Mutating a helical minibinder against a bacterial ABM domain-containing protein

The starting design is a 73-residue minibinder that lays its second and third helices against a bacterial ABM domain-containing protein.

Target: MPSAVEITTFRLTPGLTLDAFIAANADIDPWLQTQPGFISRHICLREDGVVVDMLLWDSVEAGHRAANGVTTEMAASPVHAAIDQSTVTWTIAEARHVVIRR

Starting binder: SLLRRVGDYDEEELPASIRALLAILRVREAHGASREAIRRQIEWAARARERAYRREPDPEILRRARFLRRLLE

Modelled complex:
Amino acid sequence: MPSAVEITTFRLTPGLTLDAFIAANADIDPWLQTQPGFISRHICLREDGVVVDMLLWDSVEAGHRAANGVTTEMAASPVHAAIDQSTVTWTIAEARHVVIRR
Amino acid sequence: SLLRRVGDYDEEELPASIRALLAILRVREAHGASREAIRRQIEWAARARERAYRREPDPEILRRARFLRRLLE
Repeated sequence: MPSAVEITTFRLTPGLTLDAFIAANADIDPWLQTQPGFISRHICLREDGVVVDMLLWDSVEAGHRAANGVTTEMAASPVHAAIDQSTVTWTIAEARHVVIRR
Repeated sequence: SLLRRVGDYDEEELPASIRALLAILRVREAHGASREAIRRQIEWAARARERAYRREPDPEILRRARFLRRLLE
């Protein structure tokens, strides 16, 4: 089944730790579980301090819908205050080659 | 600071999302965020809840919006 990869990179607001950001996602996690096409989310921290937030979706359309919902349906989420918005990059693309461990 | 009035409440009684927001805003304040930036975030959070209330009226959502608005007073 084709899937899509959503990658968002950003810095946290000064002083905020990755663990605090992850904790701020307590409302997002169950909301994601209700989103059609949601497969998985991985939140990473690069050595240079950039957060890499990677989600897998059943389709690019599912990812676009959820990305819009995060700023509308989930506008009250504390995660928005944790992100330095001027540093955000966002992309989503169809996965054209996938290898999964047997 | 604008967040001093939160000490008038038992933080364990606040919803988890409010506690997380306030914790983030305290860090931002400690790292140089202006009073105006903090006020804008609180107002935005209150407005988000007021919009949510209009879509799905729930007295708890309204109470939380009012709590946030009181911090701005």

Nothing here is measured in the lab; structures and outcomes alike come from a model's predictions of the interface.

Along binder helix 2, Ala20 rests on target Pro78, and Ile24 covers target Pro78, Ala81 and Ala82. Further on, binder Val27, Arg28 and His31 meet the target loop from Thr13 to Leu16. From helix 3, Gln41 touches target Ala81, Trp44 lies against target Ala75 and His80, Ala48 meets target Ala75 and Ala76, and Arg49 also leans on target Ala76. Each mutant is made from, and compared with, the best design so far, which I call the parent sequence. Mutations are always in the binder.

1. With Ser17Ile, the binder is predicted to underperform the parent sequence. Ser17 only grazes target Pro78, whereas isoleucine packs against both Pro78 and Asp27 of the target, and binder Leu21 also settles onto that proline. The added contacts do not pay off, perhaps because a wholly nonpolar side chain is a poor neighbour for a carboxylate.

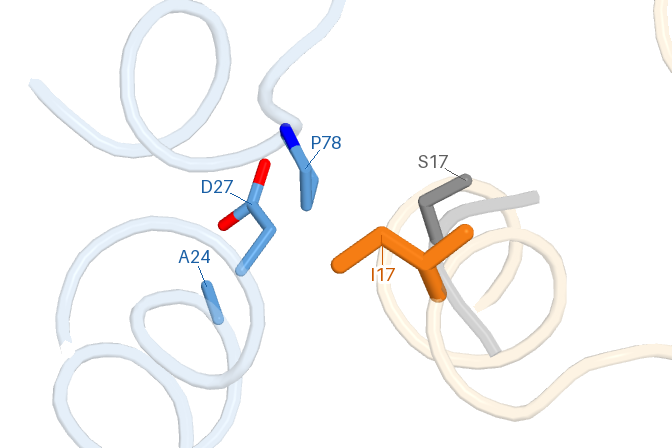
Ser17Ile, with the old side chain in gray, the new one in orange, and target Ala24, Asp27 and Pro78 in blue. Dashes in these pictures mark polar contacts in a single prediction; the description keeps to bonds found in a majority of the models.

2. Here Ile24Val with Val27Glu sharply lowers predicted binding. The model finds no reliable placement for the binder, so there are no new contacts to read. Valine would trim the cover over target Pro78, Ala81 and Ala82, while glutamate would bring a charge up to target Gly15 and Leu16. Either could be responsible.

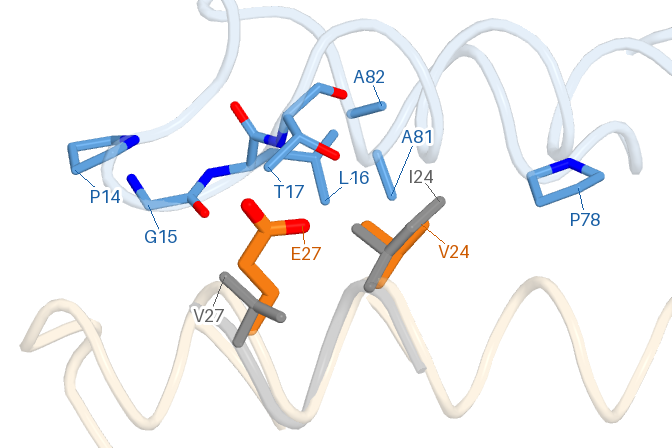
Ile24Val and Val27Glu, overlaid on the parent's pose, with target Pro14, Gly15, Leu16, Pro78, Ala81 and Ala82.

3. With Ala20Trp, the binder's modelled hold on the target loosens greatly. Alanine sits directly against target Pro78, and with tryptophan the docking becomes uncertain. The indole is probably too large for the space.

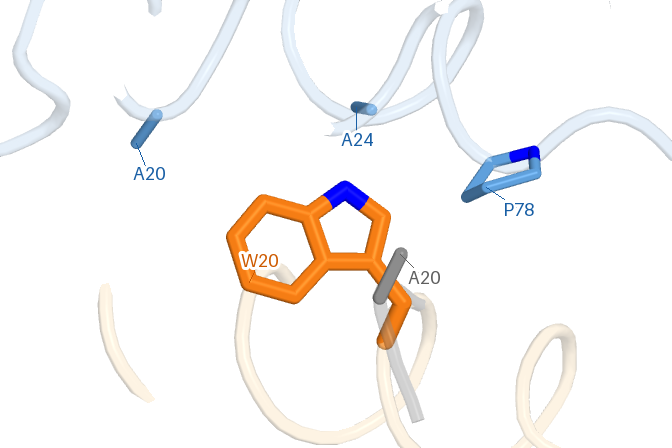
Binder mutation Ala20Trp, with the target's Ala20, Ala24 and Pro78.

4. For Leu21Phe with Arg49Phe, the model expects binding to fall steeply. In the parent, Leu21 brushes target Pro78 and Ala81, and Arg49 lies on target Ala76; the mutant has no well-defined binding mode. A rigid ring may crowd either site, but the pair does not tell us which.

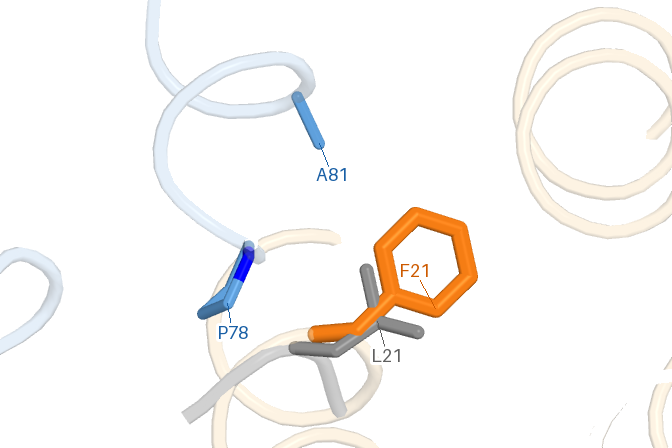
Leu21Phe beside target Pro78 and Ala81.

5. Ser17Leu and Gln41Leu, applied together, yield a much looser predicted binder. Polar side chains near target Pro78 and Ala81, respectively, give way to leucines, and the model can no longer dock the binder with confidence. Simply adding hydrophobic surface appears not to be enough.

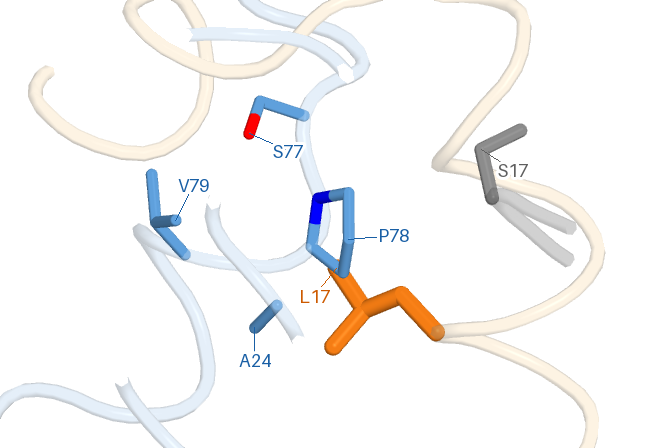
Ser17Leu, overlaid on the parent's pose, with target Ala24, Ser77, Pro78 and Val79.

6. The mutant carrying Trp44Gly and Arg49Gly is predicted to underperform the parent sequence. Position 44 lets go of target Ala75 and His80, and position 49 now hardly reaches target Ala76. Helix 2 gains contacts, Leu21 with target Pro78 and Ile24 with target Leu16, but these apparently fail to compensate. The glycines may also destabilize helix 3.

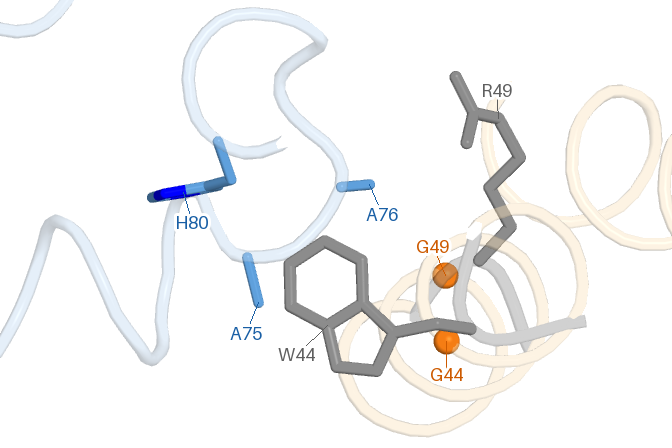
Trp44Gly and Arg49Gly with target Ala75, Ala76 and His80.

7. Here Ala20Ile raises predicted binding. Isoleucine keeps alanine's contact with target Pro78 and extends to target Ala24. It plausibly fills a nonpolar gap that alanine leaves open and tryptophan overfills. This mutant becomes the parent sequence.

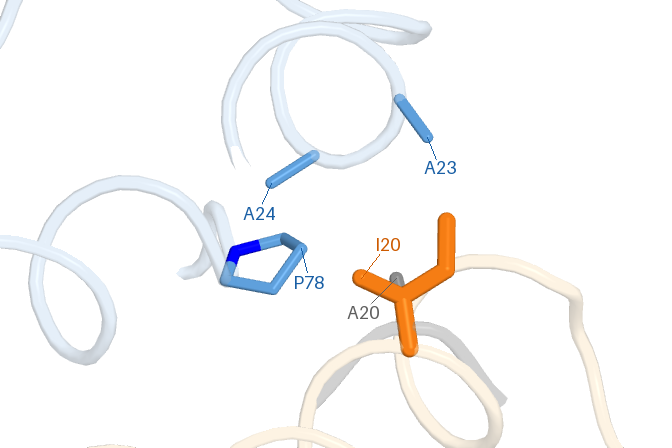
Ala20Ile with target Ala23, Ala24 and Pro78.

8. With Ile24Phe, the computed grip on the target slackens drastically. Ile24 nestles among target Pro78, Ala81 and Ala82, whereas the phenylalanine mutant has no dependable docked position. Those compact target side chains can hardly move aside, so the ring probably pushes the helix away.

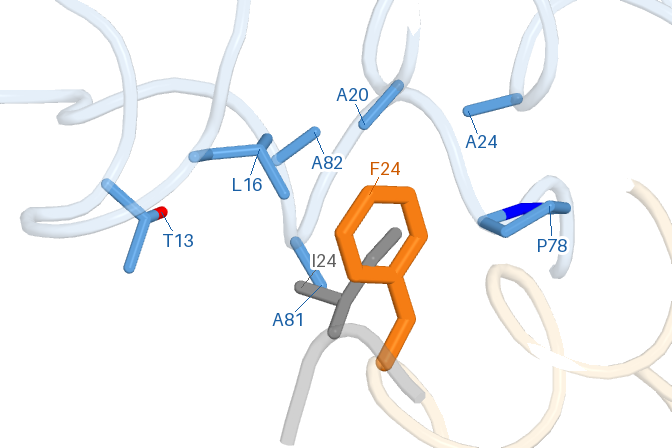
Ile24Phe among target Thr13, Leu16, Ala20, Ala24, Pro78, Ala81 and Ala82.

9. For Ser17Thr with Arg49His, the model expects binding to rise. Where serine only skims target Pro78, threonine packs against it and target Asp27, as isoleucine does, but retains a hydroxyl that may suit the acid better. His49 keeps arginine's contact with target Ala76. Elsewhere, binder Trp44 firms up against target Ala75, and binder Arg55 hydrogen-bonds to the backbone of target Thr72 and Glu73. Neither mutation can be credited alone, and both pass into the parent sequence.

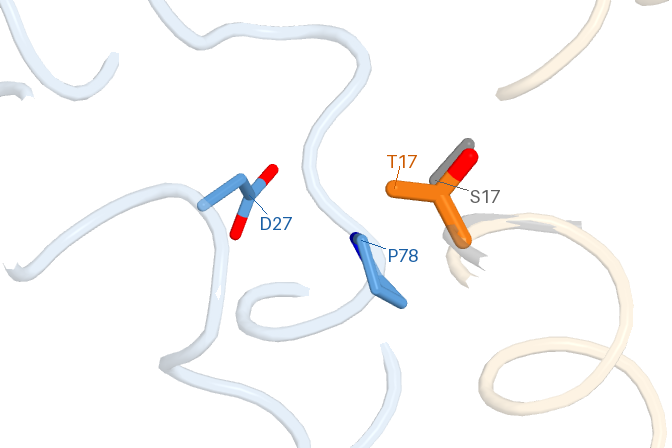
Ser17Thr beside target Asp27 and Pro78.

10. Ala48Leu, applied to this new parent, yields a far weaker binder in the model. Alanine touches target Ala75 and Ala76, but leucine meets only the first. Binder Trp44 comes off target Ala75, and Arg55 loses its hydrogen bond to target Glu73 while coming to lie against target Thr72. This suggests that helix 3 needs a small residue here to sit close.

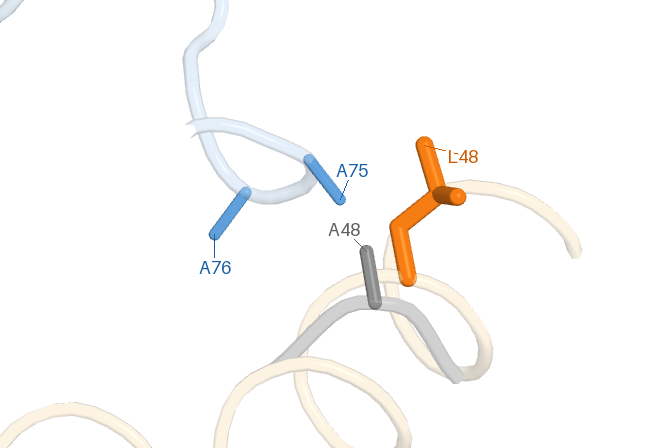
Ala48Leu with target Ala75 and Ala76.

11. With Ile20Leu and Arg55Phe, the binder is predicted to fall far short of the parent sequence. Leu20 keeps target Pro78 but loses target Ala24. Phe55 rests against target Thr72 and Glu73, yet cannot donate arginine's hydrogen bonds to their backbone. Trp44 also leaves target Ala75, and Ala48 leaves target Ala76. The altered branching and the lost polar bonds could both contribute.

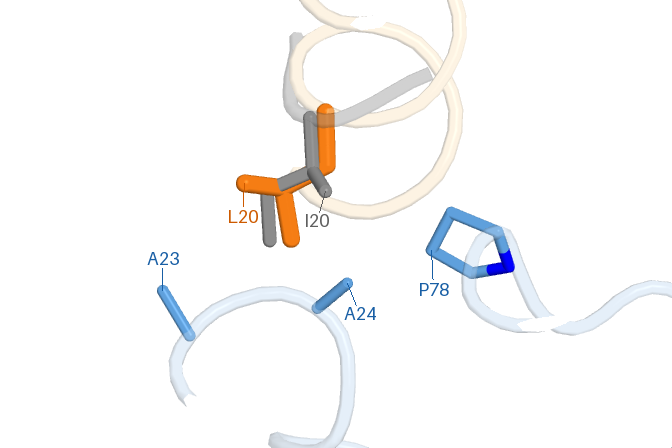
Ile20Leu with target Ala23, Ala24 and Pro78.

12. Here Arg28Lys with His31Leu greatly lowers the expected binding. Arg28 both lies against and hydrogen-bonds to target Thr13; lysine keeps the packing but bonds to the backbone of target Ala81 instead. Leu31 retains target Pro14 but drops Gly15, while binder Val27 loses target Leu16 and Trp44 loses target Ala75. A poorer fit along the target's Thr13 to Leu16 loop is a likely cause.

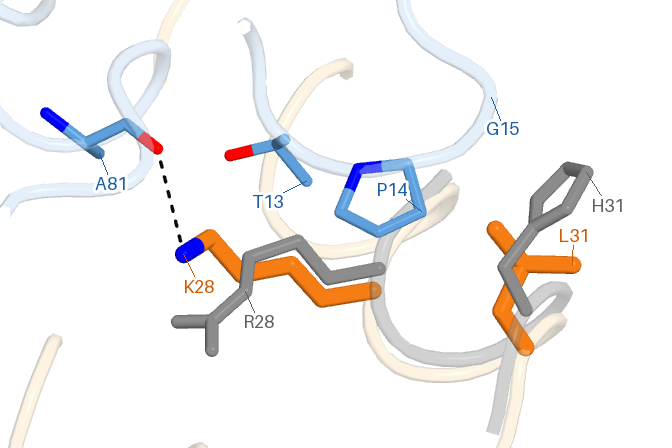
Arg28Lys and His31Leu with target Thr13, Pro14, Gly15 and Ala81.

13. With Val27Leu, the predicted hold on the target loosens. Leucine touches target Gly15 and Leu16 just as valine does, but binder His31, a turn along the helix, loses target Gly15. The longer side chain may prop the loop away from its other partner.

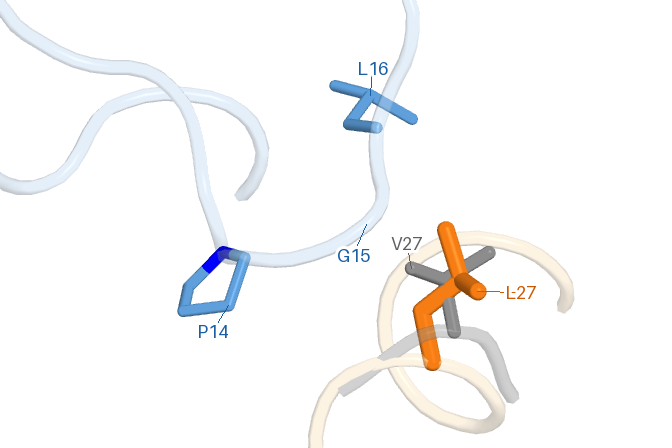
Val27Leu with target Pro14, Gly15 and Leu16.

14. For Pro15Lys with Trp44Leu, the model expects a large fall in binding. Binder position 15 lies in a loop and makes no lasting target contact as either residue. Leu44 gives up the indole's contacts with target Ala75 and His80. Meanwhile Ile20 gains target Ala23 and Thr17 loses target Asp27. The missing aromatic surface is a natural suspect, although removing proline could also relax the loop before helix 2.

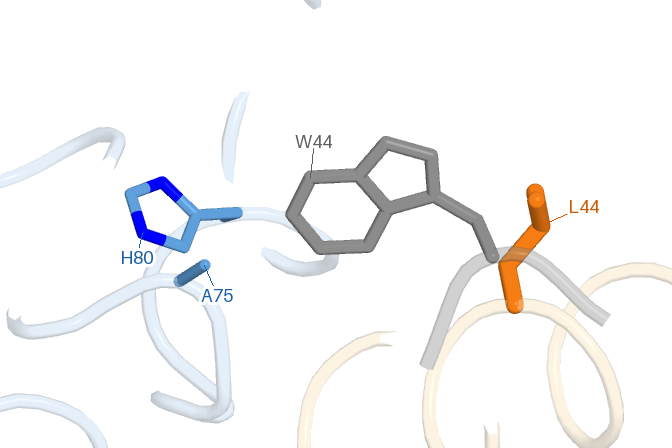
Trp44Leu with target Ala75 and His80.

15. Leu21Lys, applied to the parent sequence, yields a much looser computed binder. Leu21 makes only glancing contact with target Pro78 and Ala81, yet with lysine the model cannot settle on a complex. Such light contacts do not explain so large an effect; possibly the charge is hard to accommodate beside this nonpolar patch.

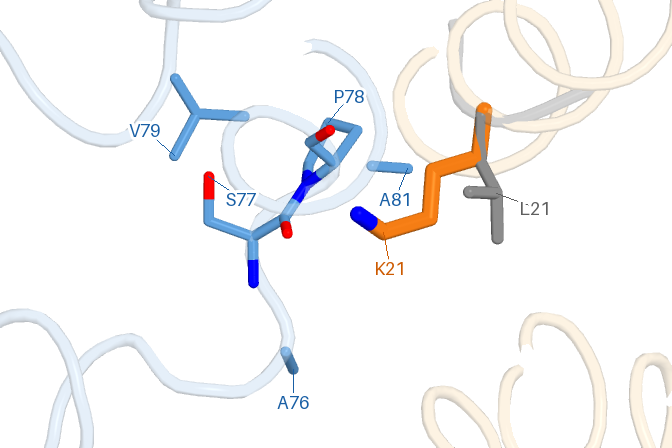
Leu21Lys, overlaid on the parent's pose, with target Ala76, Ser77, Pro78, Val79 and Ala81.

16. The mutant with Gln41Phe and His49Phe is predicted to underperform the parent sequence by a wide margin. The rings keep the old partners, target Ala81 and Ala76 respectively. Binder Leu21 gains target Pro78, Arg28 bonds to the backbone of target Ala81, and Thr17 loses target Asp27. These contacts offer no clear reason for the drop, though Phe49 also features in the poorly faring mutant 4.

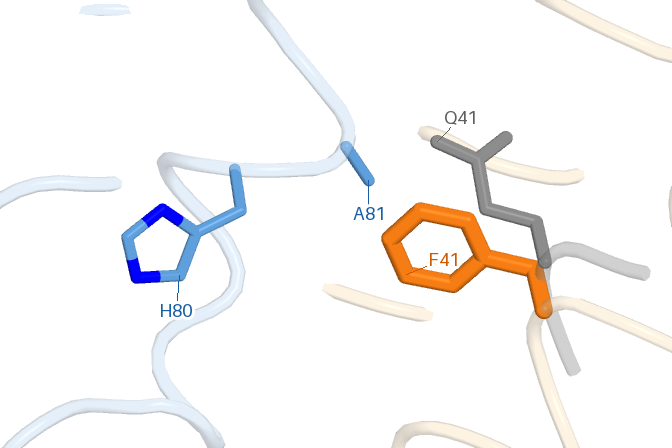
Gln41Phe beside target His80 and Ala81.

17. Here Ile20Ala with Val27Glu cuts predicted binding severely. The parent's contacts, from Ile20 to target Ala24 and Pro78 and from Val27 to target Gly15 and Leu16, give way to an uncertain placement. Since the starting design docks with Ala20, and mutant 2 shares both Glu27 and this uncertainty, the glutamate is the likelier main cause.

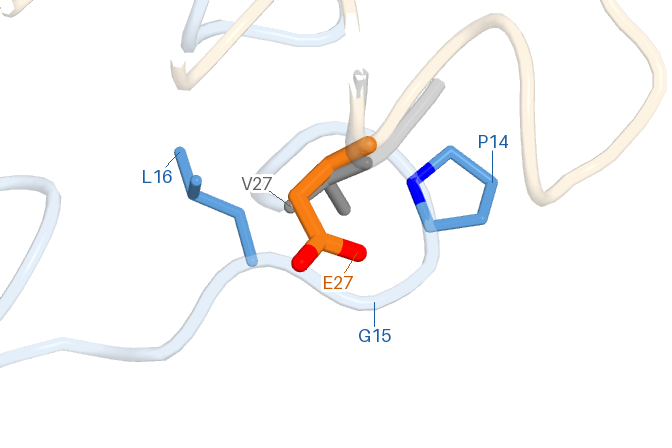
Val27Glu with target Pro14, Gly15 and Leu16.

18. With Thr17Ser and Gln41Ile, the modelled hold on the target tightens. Serine keeps target Pro78 but releases Asp27, and Ile41 touches target Ala81 more lightly than glutamine does. The gains lie elsewhere: binder Arg28 now hydrogen-bonds to the backbone of target Ala81 and Ile83, although Arg55 loses its bond to target Thr72. A small reseating that benefits Arg28 may be the reason, but it cannot be assigned to either mutation alone. Both are kept.

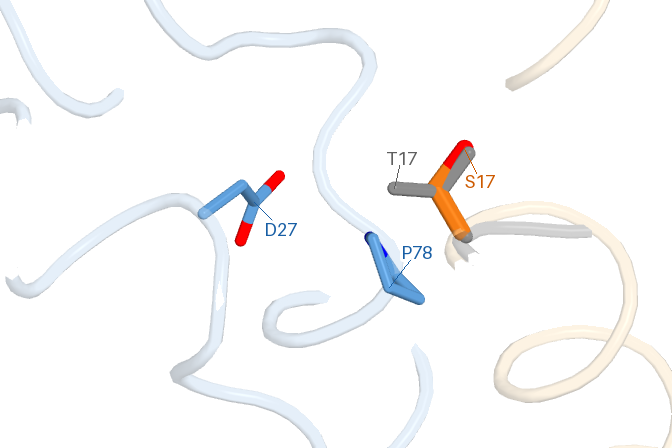
Thr17Ser beside target Asp27 and Pro78.

Mutant 18 is the best design overall, with a confidently modelled interface and far better predicted binding than the start. Because position 17 returns to serine, its net changes are Ala20Ile, Gln41Ile and Arg49His.

Final binder: SLLRRVGDYDEEELPASIRILLAILRVREAHGASREAIRRIIEWAARAHERAYRREPDPEILRRARFLRRLLE

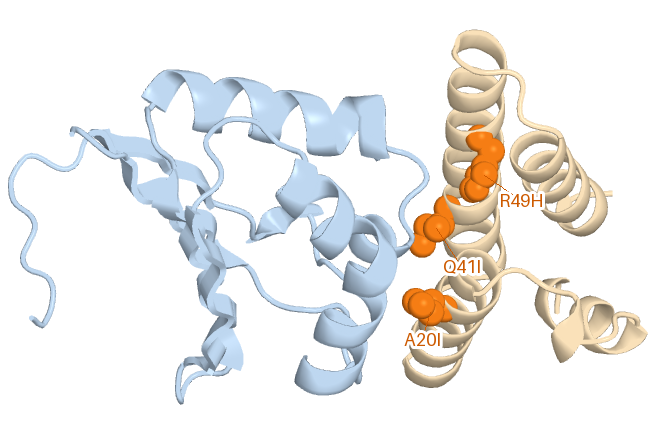
The final complex, with the target in pale blue, the binder in pale orange, and the side chains from Ala20Ile, Gln41Ile and Arg49His as orange spheres.

Against this target, the predictions favor a helix of closely fitted aliphatic side chains over the patch formed by target Ala24, Pro78, Ala81 and Ala82. Binder Ile20 and Ile24 carry that contact, and Ile20 is the only improvement isolated by a single mutation. Beside them, the model prefers leucine at 21 and a small hydroxyl-bearing residue at 17. The target's Thr13 to Leu16 loop is best served by a compact valine at 27, histidine at 31 and arginine at 28, which can also reach the backbone of target Ala81 and Ile83.

On helix 3, the predictions favor a small Ala48 against target Ala75 and Ala76, with His49 alongside and Ile41 at the margin, though these last two enter only in paired mutations. Trp44 and Arg55 are not among the final design's main contacts, but the pairs that replace them fare worse, so keeping them is prudent. The changes to avoid are aromatic rings at 20 or 24, extra bulk at 27 or 48, lysine at 21, a large nonpolar residue at 17, and probably glutamate at 27 and phenylalanine at 49.